Client: The target is a response regulatory domain-containing protein from Gammaproteobacteria, possibly a single domain of it: MDLKNEKLILVVDDDVDTLEIAALLLSDIGYAVVTAADAQEALEHIDTYPGIDLLFTDLQMPGMLDGYGLISYLRSNGNNVPAILTSGLGRSPNGLPERTIFLSKPYTRGGLVQQIETFVGH

The starting nanobody is: EVQLVESGGGLVQPGGSLTLSCAASGSSISGDIVAWYRQAPGKKRELVAGINSDRITIYADSVKGRFTISRDNAKNSVYLQMNSLRAEDTAVYYCAVIDQERIIPGHWGQGTLVTVSS

Here is the predicted structure of the unmutated complex.
């Protein structure tokens, strides 16, 4: 069954090992995945892959933009890609950007899948 | 409940090849995501390669093109073919089954040492 192979998720996390395991899990569920280690690489992928259906980004990452900043930048430039913002801090930032949900770490496979399906459908 | 046993490590010259095996017992791993990690002296454990139940694979950038992960579900085993070995590949190699609910390694083997030296 190939129900979810047409949805493309961009995963952004500066912890490369966590990033790659998350990509394997999402691929096992049936999603196409591209990965980025920081906001700059994520923006390059957004320019490269016009069909990204969901942004899944860690909040805390080094560089000029953190995960919140990345999403806010996209919104200010008219990009409304649905986003999941994740963090180990245990609480959501005040005032999430448009079309953004927060998912605290540790999250489960079931919790992650439920949130993704809310945005990209079935 | 699952037990993982790595084998196939040893001493090899630069440019050489080794095949590591990860044999599982106690439970089937055919539906699991399985990954190889390595830890060099004085360094943190790092992901090397992973394979999911549909045989989709990932590799660390440092090993792409040189290492191949595969699985044989009939033998309840996962393999790491290592070619064009370099001194920086020297490490203890571990296989792990990923806890799919927690999305972290959940069960580890005891490791097998690979030494790449002239």
């Amino acid at each position: 069954m190939d129900l979810k192979n047409e949805k493309l998720i961009l995963v952004v996390d500066d912890d490369v090992d966590t990033l790659e395991i998350a990509a394997l899990l999402l691929s096992d569920i049936g999603y196409a995945v591209v990965t980025a280690a920081d906001a700059q690489e994520a923006l390059e992928h957004i320019d490269t892959y016009p069909g990204i259906d969901l942004l899944f980004t860690d909040l805390q990452m080094p560089g000029m933009l953190d995960g919140y900043g990345l999403i806010s930048y996209l919104r200010s430039n008219g990009n409304n890609v649905p986003a999941i913002l994740t963090s180990g801090l245990g609480r959501s930032p005040n005032g999430l950007p448009e079309r953004t949900i927060f998912l605290s770490k540790p999250y489960t496979r079931g919790g992650l899948v439920q949130q993704i399906e809310t945005f990209v459908g079935h | 409940e699952v037990q993982l046993v790595e084998s196939g490590g040893g001493l090899v010259q630069p440019g050489g090849s080794l095949t590591l095996s990860c044999a599982a017992s106690g439970s089937s791993i055919s539906g699991d995501i399985v990954a190889w990690y390595r830890q060099a002296p004085g360094k943190k454990r790092e992901l090397v390669a992973g394979i999911n139940s549909d045989r989709i694979t990932i590799y660390a950038d440092s090993v792409k093109g040189r290492f191949t992960i595969s699985r044989d579900n009939a033998k309840n085993s996962v393999y790491l073919q290592m070619n064009s070995l370099r001194a920086e590949d020297t490490a203890v190699y571990y296989c792990a089954v990923i806890d799919q609910e927690r999305i972290i390694p959940g069960h580890w083997g005891q490791g097998t040492l690979v030494t790449v030296s002239s």

Consultant: All structures and binding effects here are model predictions, and experiments might show something different.

Client: What does S53Y do to the nanobody?

Consultant: Ser53, in the binder's CDR2, hydrogen-bonds to target Asp28 through both backbone and side chain. The substitution is predicted to weaken binding, so the starting design remains the incumbent. The mutant has no reliable pose, but a bulky tyrosine probably cannot put its hydroxyl where serine does.

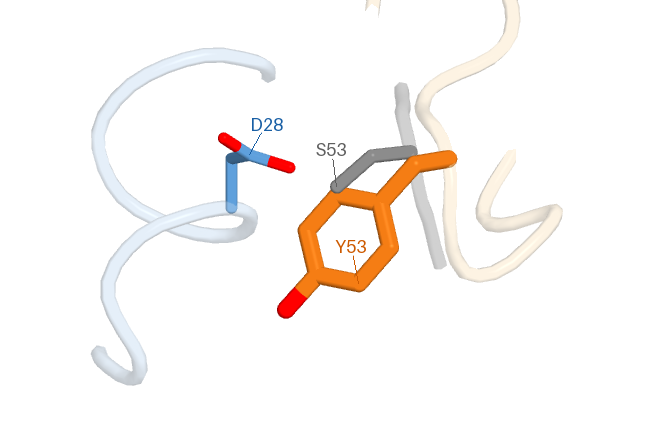
S53Y beside target Asp28, with the old side chain in gray, the new one in orange and the target in blue. The close-ups each come from a single predicted structure, whose polar contacts are dashed; some don't hold up in repeat predictions, and the text doesn't count them.

Client: What about T57A/I103V?

Consultant: Thr57 in CDR2 only grazes target Leu24, while Ile103 in CDR3 rests against target Leu25 and Tyr107. Predicted affinity is lower. The model cannot place this mutant with confidence; shortening Ile103 may cost hydrophobic contact, though either substitution could be responsible.

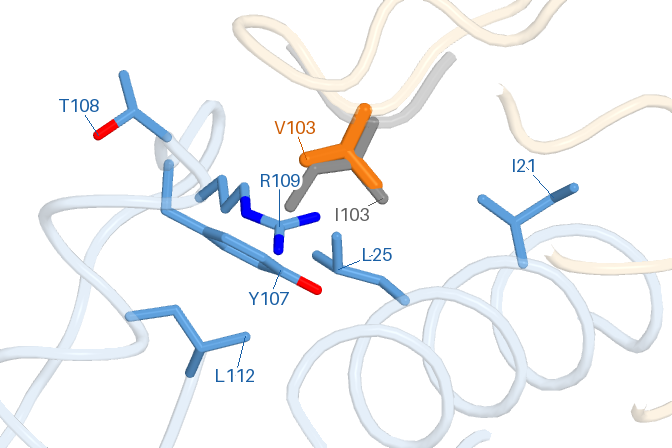
I103V among target residues including Leu25 and Tyr107.

Client: And N52D/I58F?

Consultant: Both are in CDR2, where Asn52 lies against target Asp28 and Ile58 against target Leu24. Predicted binding is far weaker, and no dependable pose emerges. A new carboxylate beside target Asp28 would plausibly be repelled, but the phenylalanine's effect cannot be separated out.

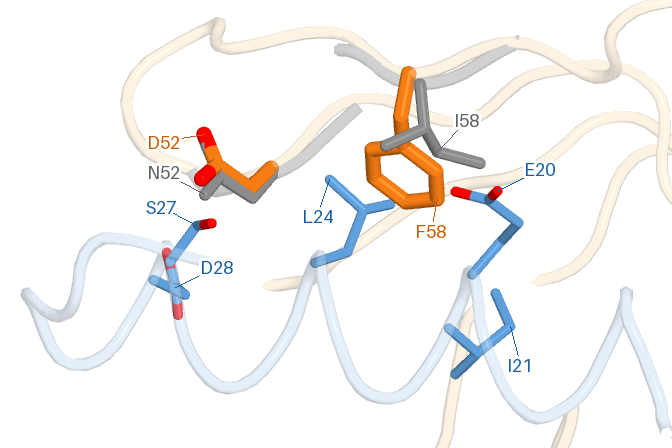
N52D/I58F laid onto the incumbent's pose, near target Glu20, Leu24 and Asp28.

Client: How does S53K/I58Y fare?

Consultant: It replaces the serine bonded to target Asp28 and the isoleucine touching target Leu24. By the model, this mutant is less likely to bind. Its placement is uncertain. Lysine might seem a good partner for aspartate, but its long, flexible chain may not reproduce serine's close hydrogen bonding, and the tyrosine's share is unknown.

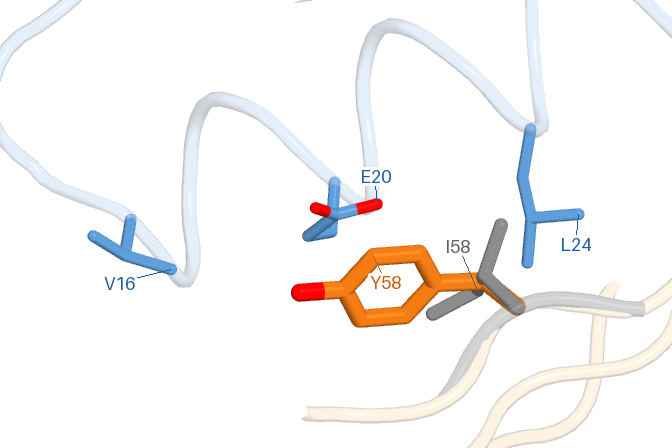
I58Y overlaid on the incumbent's pose, with target Val16, Glu20 and Leu24.

Client: What happens with I33F/I51D?

Consultant: Ile33 in CDR1 covers target Leu24 and Leu25, and Ile51 in CDR2 just brushes that same Leu24. Predicted affinity is much lower, with no trustworthy pose. The ring may crowd the leucines, or the aspartate may put a charge where the nanobody's fold needs a hydrophobic residue.

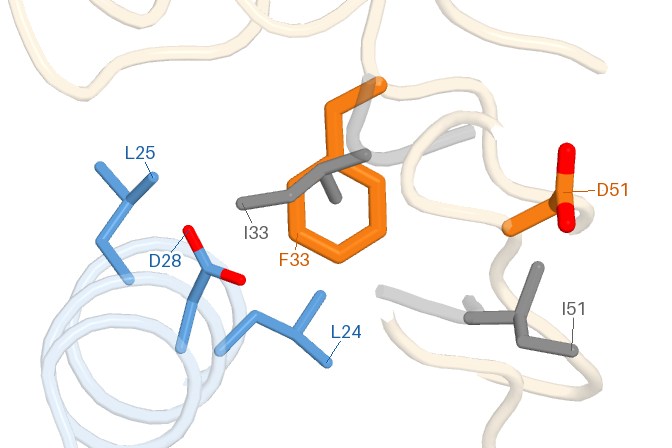
I33F/I51D with target Leu24, Leu25 and Asp28.

Client: And D32Y/I103V?

Consultant: Asp32 in CDR1 has no lasting contact with the target, whereas Ile103 in CDR3 meets target Leu25 and Tyr107. The pair is predicted to weaken binding and leaves the pose unresolved. Both mutants containing I103V lose ground, which suggests that isoleucine's extra carbon matters, although neither isolates it.

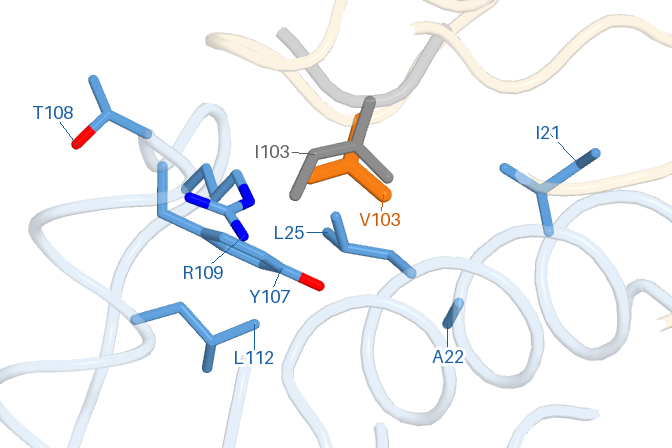
I103V facing target Ile21, Leu25, Tyr107 and their neighbors.

Client: What does I56N/Q100L do?

Consultant: Ile56 in CDR2 leans on target Ser27, and Gln100 in CDR3 hydrogen-bonds to target Arg109. Predicted binding is weaker. The new contacts are uncertain, but leucine's side chain cannot hydrogen-bond, and asparagine offers less nonpolar surface than isoleucine, so either could contribute.

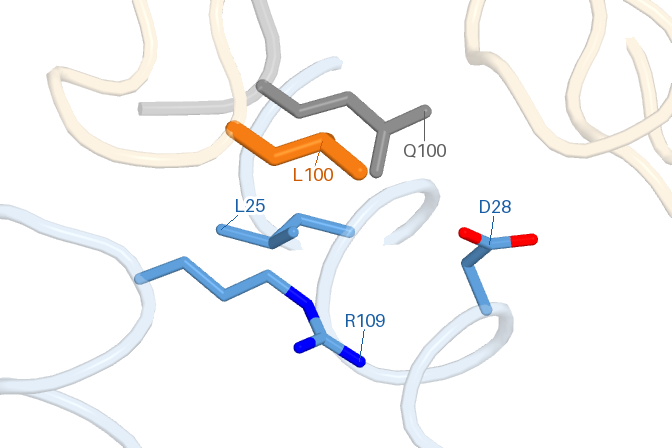
Q100L near target Leu25, Asp28 and Arg109.

Client: How about G50I/T57W?

Consultant: Gly50 and Thr57, both in CDR2, make only glancing contact with target Leu24. The mutant is less likely to bind, by the model, which finds no convincing placement for it. There may be too little room for so much added bulk.

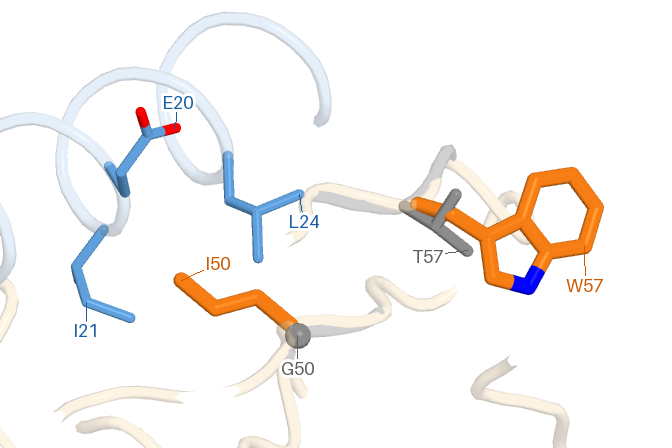
G50I/T57W laid onto the incumbent's pose, beside target Glu20, Ile21 and Leu24.

Client: And A35V/N52Y?

Consultant: Ala35 in CDR1 scarcely reaches target Ile21, and the binder's Asn52 sits against target Asp28. Predicted affinity is lower. Without a settled pose, one guess is that tyrosine is too large for the asparagine's site; the valine cannot be judged separately.

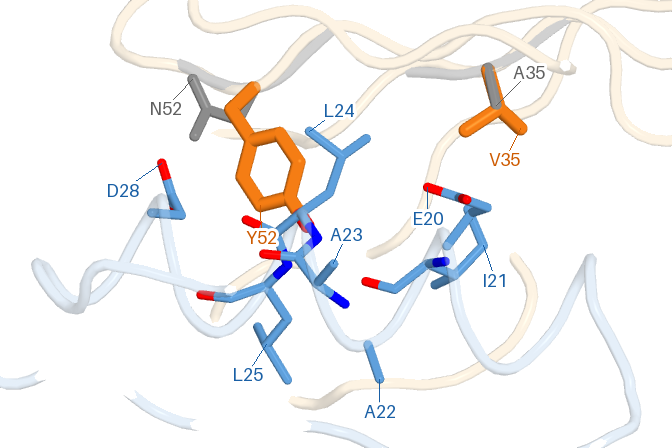
A35V/N52Y overlaid on the incumbent's pose, with target Ile21, Leu24 and Asp28.

Client: What comes of I33N/E101Q?

Consultant: The binder's Ile33 contacts target Leu24 and Leu25, while Glu101 in CDR3 bonds backbone to backbone with target Arg109. These substitutions are predicted to weaken binding greatly, and the pose is unreliable. Glutamine could in principle keep a backbone bond, so suspicion falls more on putting polar asparagine against the leucines, though the lost charge may matter too.

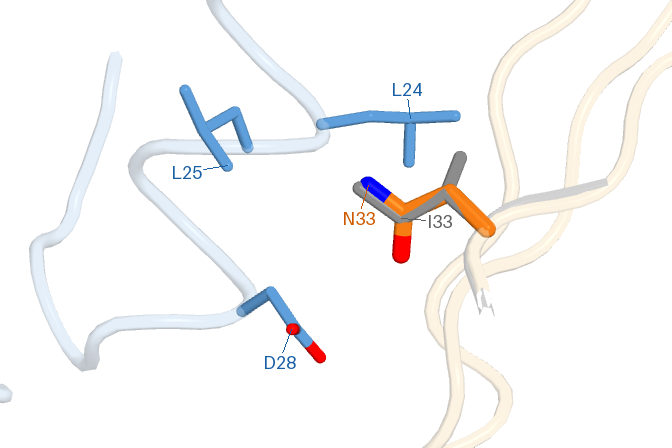
I33N laid onto the incumbent's pose, facing target Leu24, Leu25 and Asp28.

Client: What about I58T?

Consultant: Ile58 in CDR2 rests on target Leu24. Predicted binding is far stronger, and this mutant becomes the incumbent. Thr58 still touches that leucine, and now also contacts and hydrogen-bonds to target Glu20. Elsewhere, the binder's Asn52 gains contact with target Leu24, and its Glu101 with target Thr108. Threonine probably suits this border between nonpolar and acidic surface because it carries both a methyl and a hydroxyl.

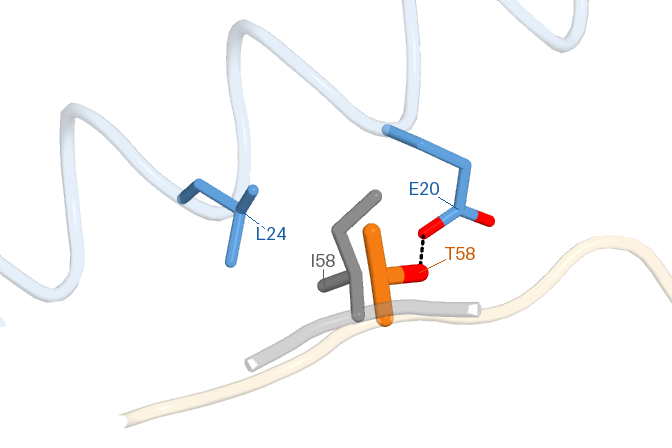
I58T beside target Glu20 and Leu24.

Client: How does N52L/Q100Y do on that background?

Consultant: In this incumbent, Asn52 hydrogen-bonds to the backbone of target Leu24 and nestles against target Leu24 and Asp28. The binder's Gln100 now lies on target Leu25. Predicted affinity is much lower for the mutant, which has no clear pose. Leucine cannot supply asparagine's side-chain bond, and tyrosine may fit poorly as well.

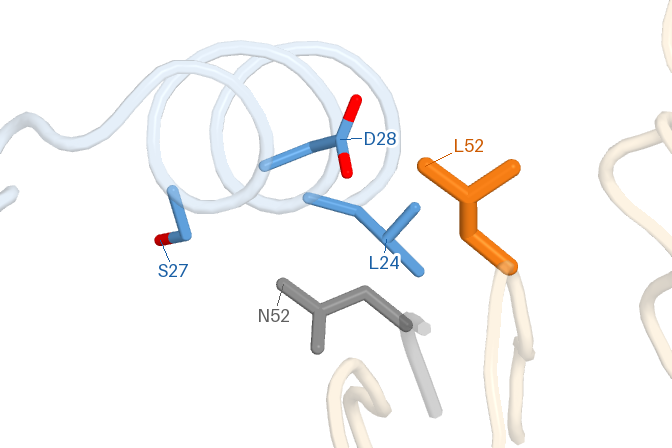
N52L with target Leu24, Ser27 and Asp28.

Client: And N52L alone?

Consultant: This keeps the binder's Gln100 and replaces only the asparagine bonded to target Leu24. The mutant is far less likely to bind, by the model. Again the pose is undetermined, but N52L is evidently enough for a large loss. Since leucine is similar in size, the polar amide is probably what counts.

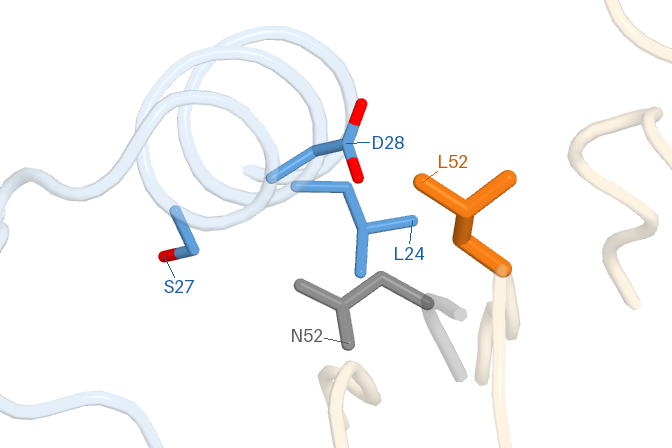
N52L as a single substitution, near target Leu24, Ser27 and Asp28.

Client: What does Q100I do?

Consultant: Gln100 in CDR3 touches target Leu25. Isoleucine there is predicted to weaken binding sharply. It keeps that contact and adds one with target Arg109, but the binder's neighboring Glu101 loses both its hydrogen bond and its packing with target Thr108. A side chain that branches near the backbone may shift the loop, costing more than it gains.

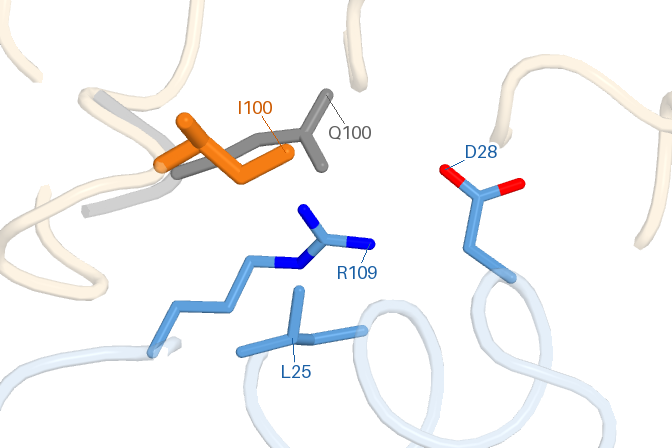
Q100I with target Leu25, Asp28 and Arg109.

Client: How about D54Q/I104R?

Consultant: Asp54 in CDR2 holds its negative charge close to target Asp28, and Ile104 in CDR3 has no consistent target contact. Predicted affinity is higher, so both substitutions join Thr58 in the incumbent. Gln54 hydrogen-bonds to target Asp28 through its own backbone and also bonds to that residue's backbone, while the binder's Arg104 finds no steady partner. Relief of charge repulsion is the likeliest explanation, though the arginine could help at a distance against this acidic surface.

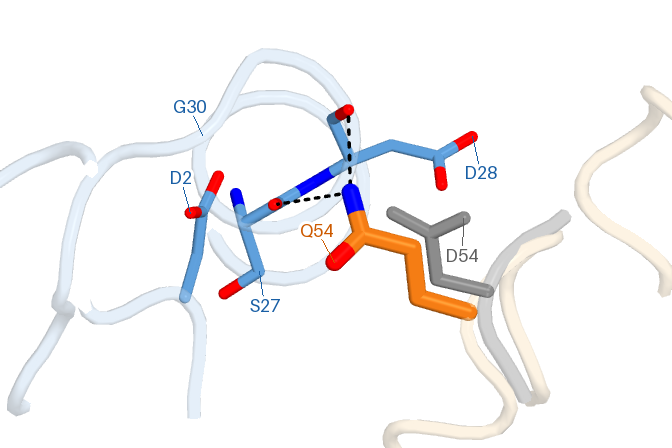
D54Q near target Ser27, Asp28 and Gly30.

Client: What happens with N52V/Q54Y?

Consultant: The binder's Asn52 bonds to the backbone of target Leu24, and its Gln54 to target Asp28. Predicted binding is much weaker. Val52 still touches both target residues but lacks the hydrogen bond, and Tyr54 makes no stable contact. The binder's unchanged Ser53 also loses its bonds to target Asp28, which suggests that this stretch of CDR2 works as a unit.

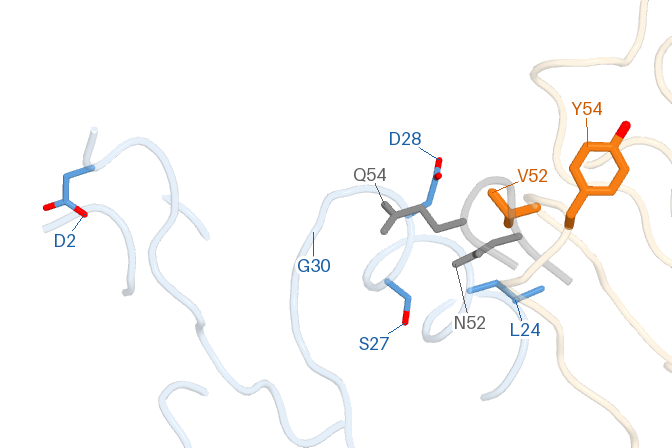
N52V/Q54Y with target Leu24, Ser27 and Asp28.

Client: And A35I/T58Y?

Consultant: Ala35 in CDR1 hardly reaches target Ile21, while Thr58 in CDR2 bonds to target Glu20 and touches target Leu24. Together the substitutions are predicted to strengthen binding, and both pass into the incumbent. Ile35 now presses on target Ile21, and Tyr58 lies against target Glu20 without threonine's hydrogen bond. The binder's Asn52 gains a bond to target Ser27, and its Gln54 gains packing against target Asp28. In exchange, framework Leu47 loses its backbone bond to target Asp17 and its contacts with target Glu20 and Ile21.

Filling the space beside target Ile21 may outweigh those losses, but neither substitution is isolated. The earlier setbacks involving A35V and I58Y may reflect their partner substitutions or a different background.

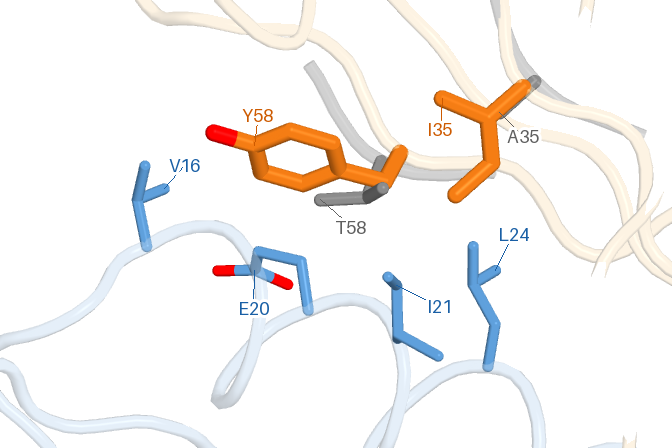
A35I/T58Y beside target Glu20, Ile21 and Leu24.

Client: What about Y58K/P105L?

Consultant: The binder's Tyr58 rests on target Glu20, and Pro105 in CDR3 on target Ile21. Predicted affinity is far lower. Lys58 contacts target Glu20 and Leu24, and the binder's Ile33 picks up target Asp28, but its Leu105 has no steady contact. Binder Ile35 also parts from target Ile21, Gln54 stops packing against target Asp28, and Glu101 loses its bond to target Thr108. Removing the rigid proline may loosen CDR3, although the lysine could share responsibility.

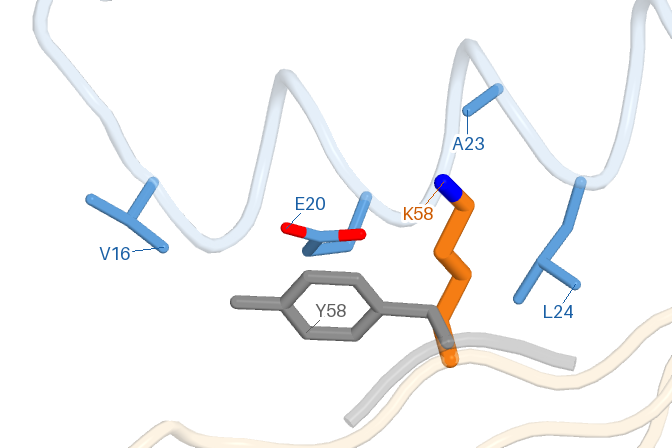
Y58K near target Val16, Glu20 and Leu24.

Client: Which design ranks best overall?

Consultant: The incumbent carrying A35I/D54Q/I58Y/I104R, whose predicted binding is far stronger than the starting design's and whose interface is modelled with confidence: EVQLVESGGGLVQPGGSLTLSCAASGSSISGDIVIWYRQAPGKKRELVAGINSQRITYYADSVKGRFTISRDNAKNSVYLQMNSLRAEDTAVYYCAVIDQERIRPGHWGQGTLVTVSS

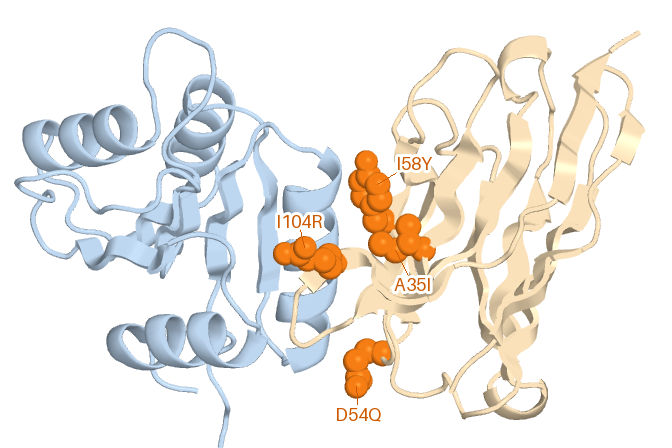
The whole final complex, with the target in pale blue, the binder in pale orange and the side chains that differ from the start as orange spheres.

Client: So what does this target want from a binder?

Consultant: The predictions favor aliphatic side chains over the helical patch formed by target Ile21, Leu24 and Leu25. The binder supplies Ile33, Ile35, Ile98, Ile103 and Pro105, with Ile103 also reaching target Tyr107.

Around target Asp28, they favor neutral hydrogen-bonding residues in CDR2: Asn52 and Ser53, each supported by a single substitution, and probably Gln54. Facing target Glu20, binder position 58 does well with threonine, or with tyrosine alongside Ile35. In CDR3 they favor keeping Gln100, with Glu101 positioned to bond to target Thr108 and the backbone of target Arg109.

They argue against hydrophobic or bulky replacements at binder positions 52 and 53, and against isoleucine at 100. Less certainly, because the evidence comes from paired substitutions, they disfavor negative charge near target Asp28, a polar or aromatic residue at binder position 33, and shortening the binder's Ile103 or replacing its Pro105.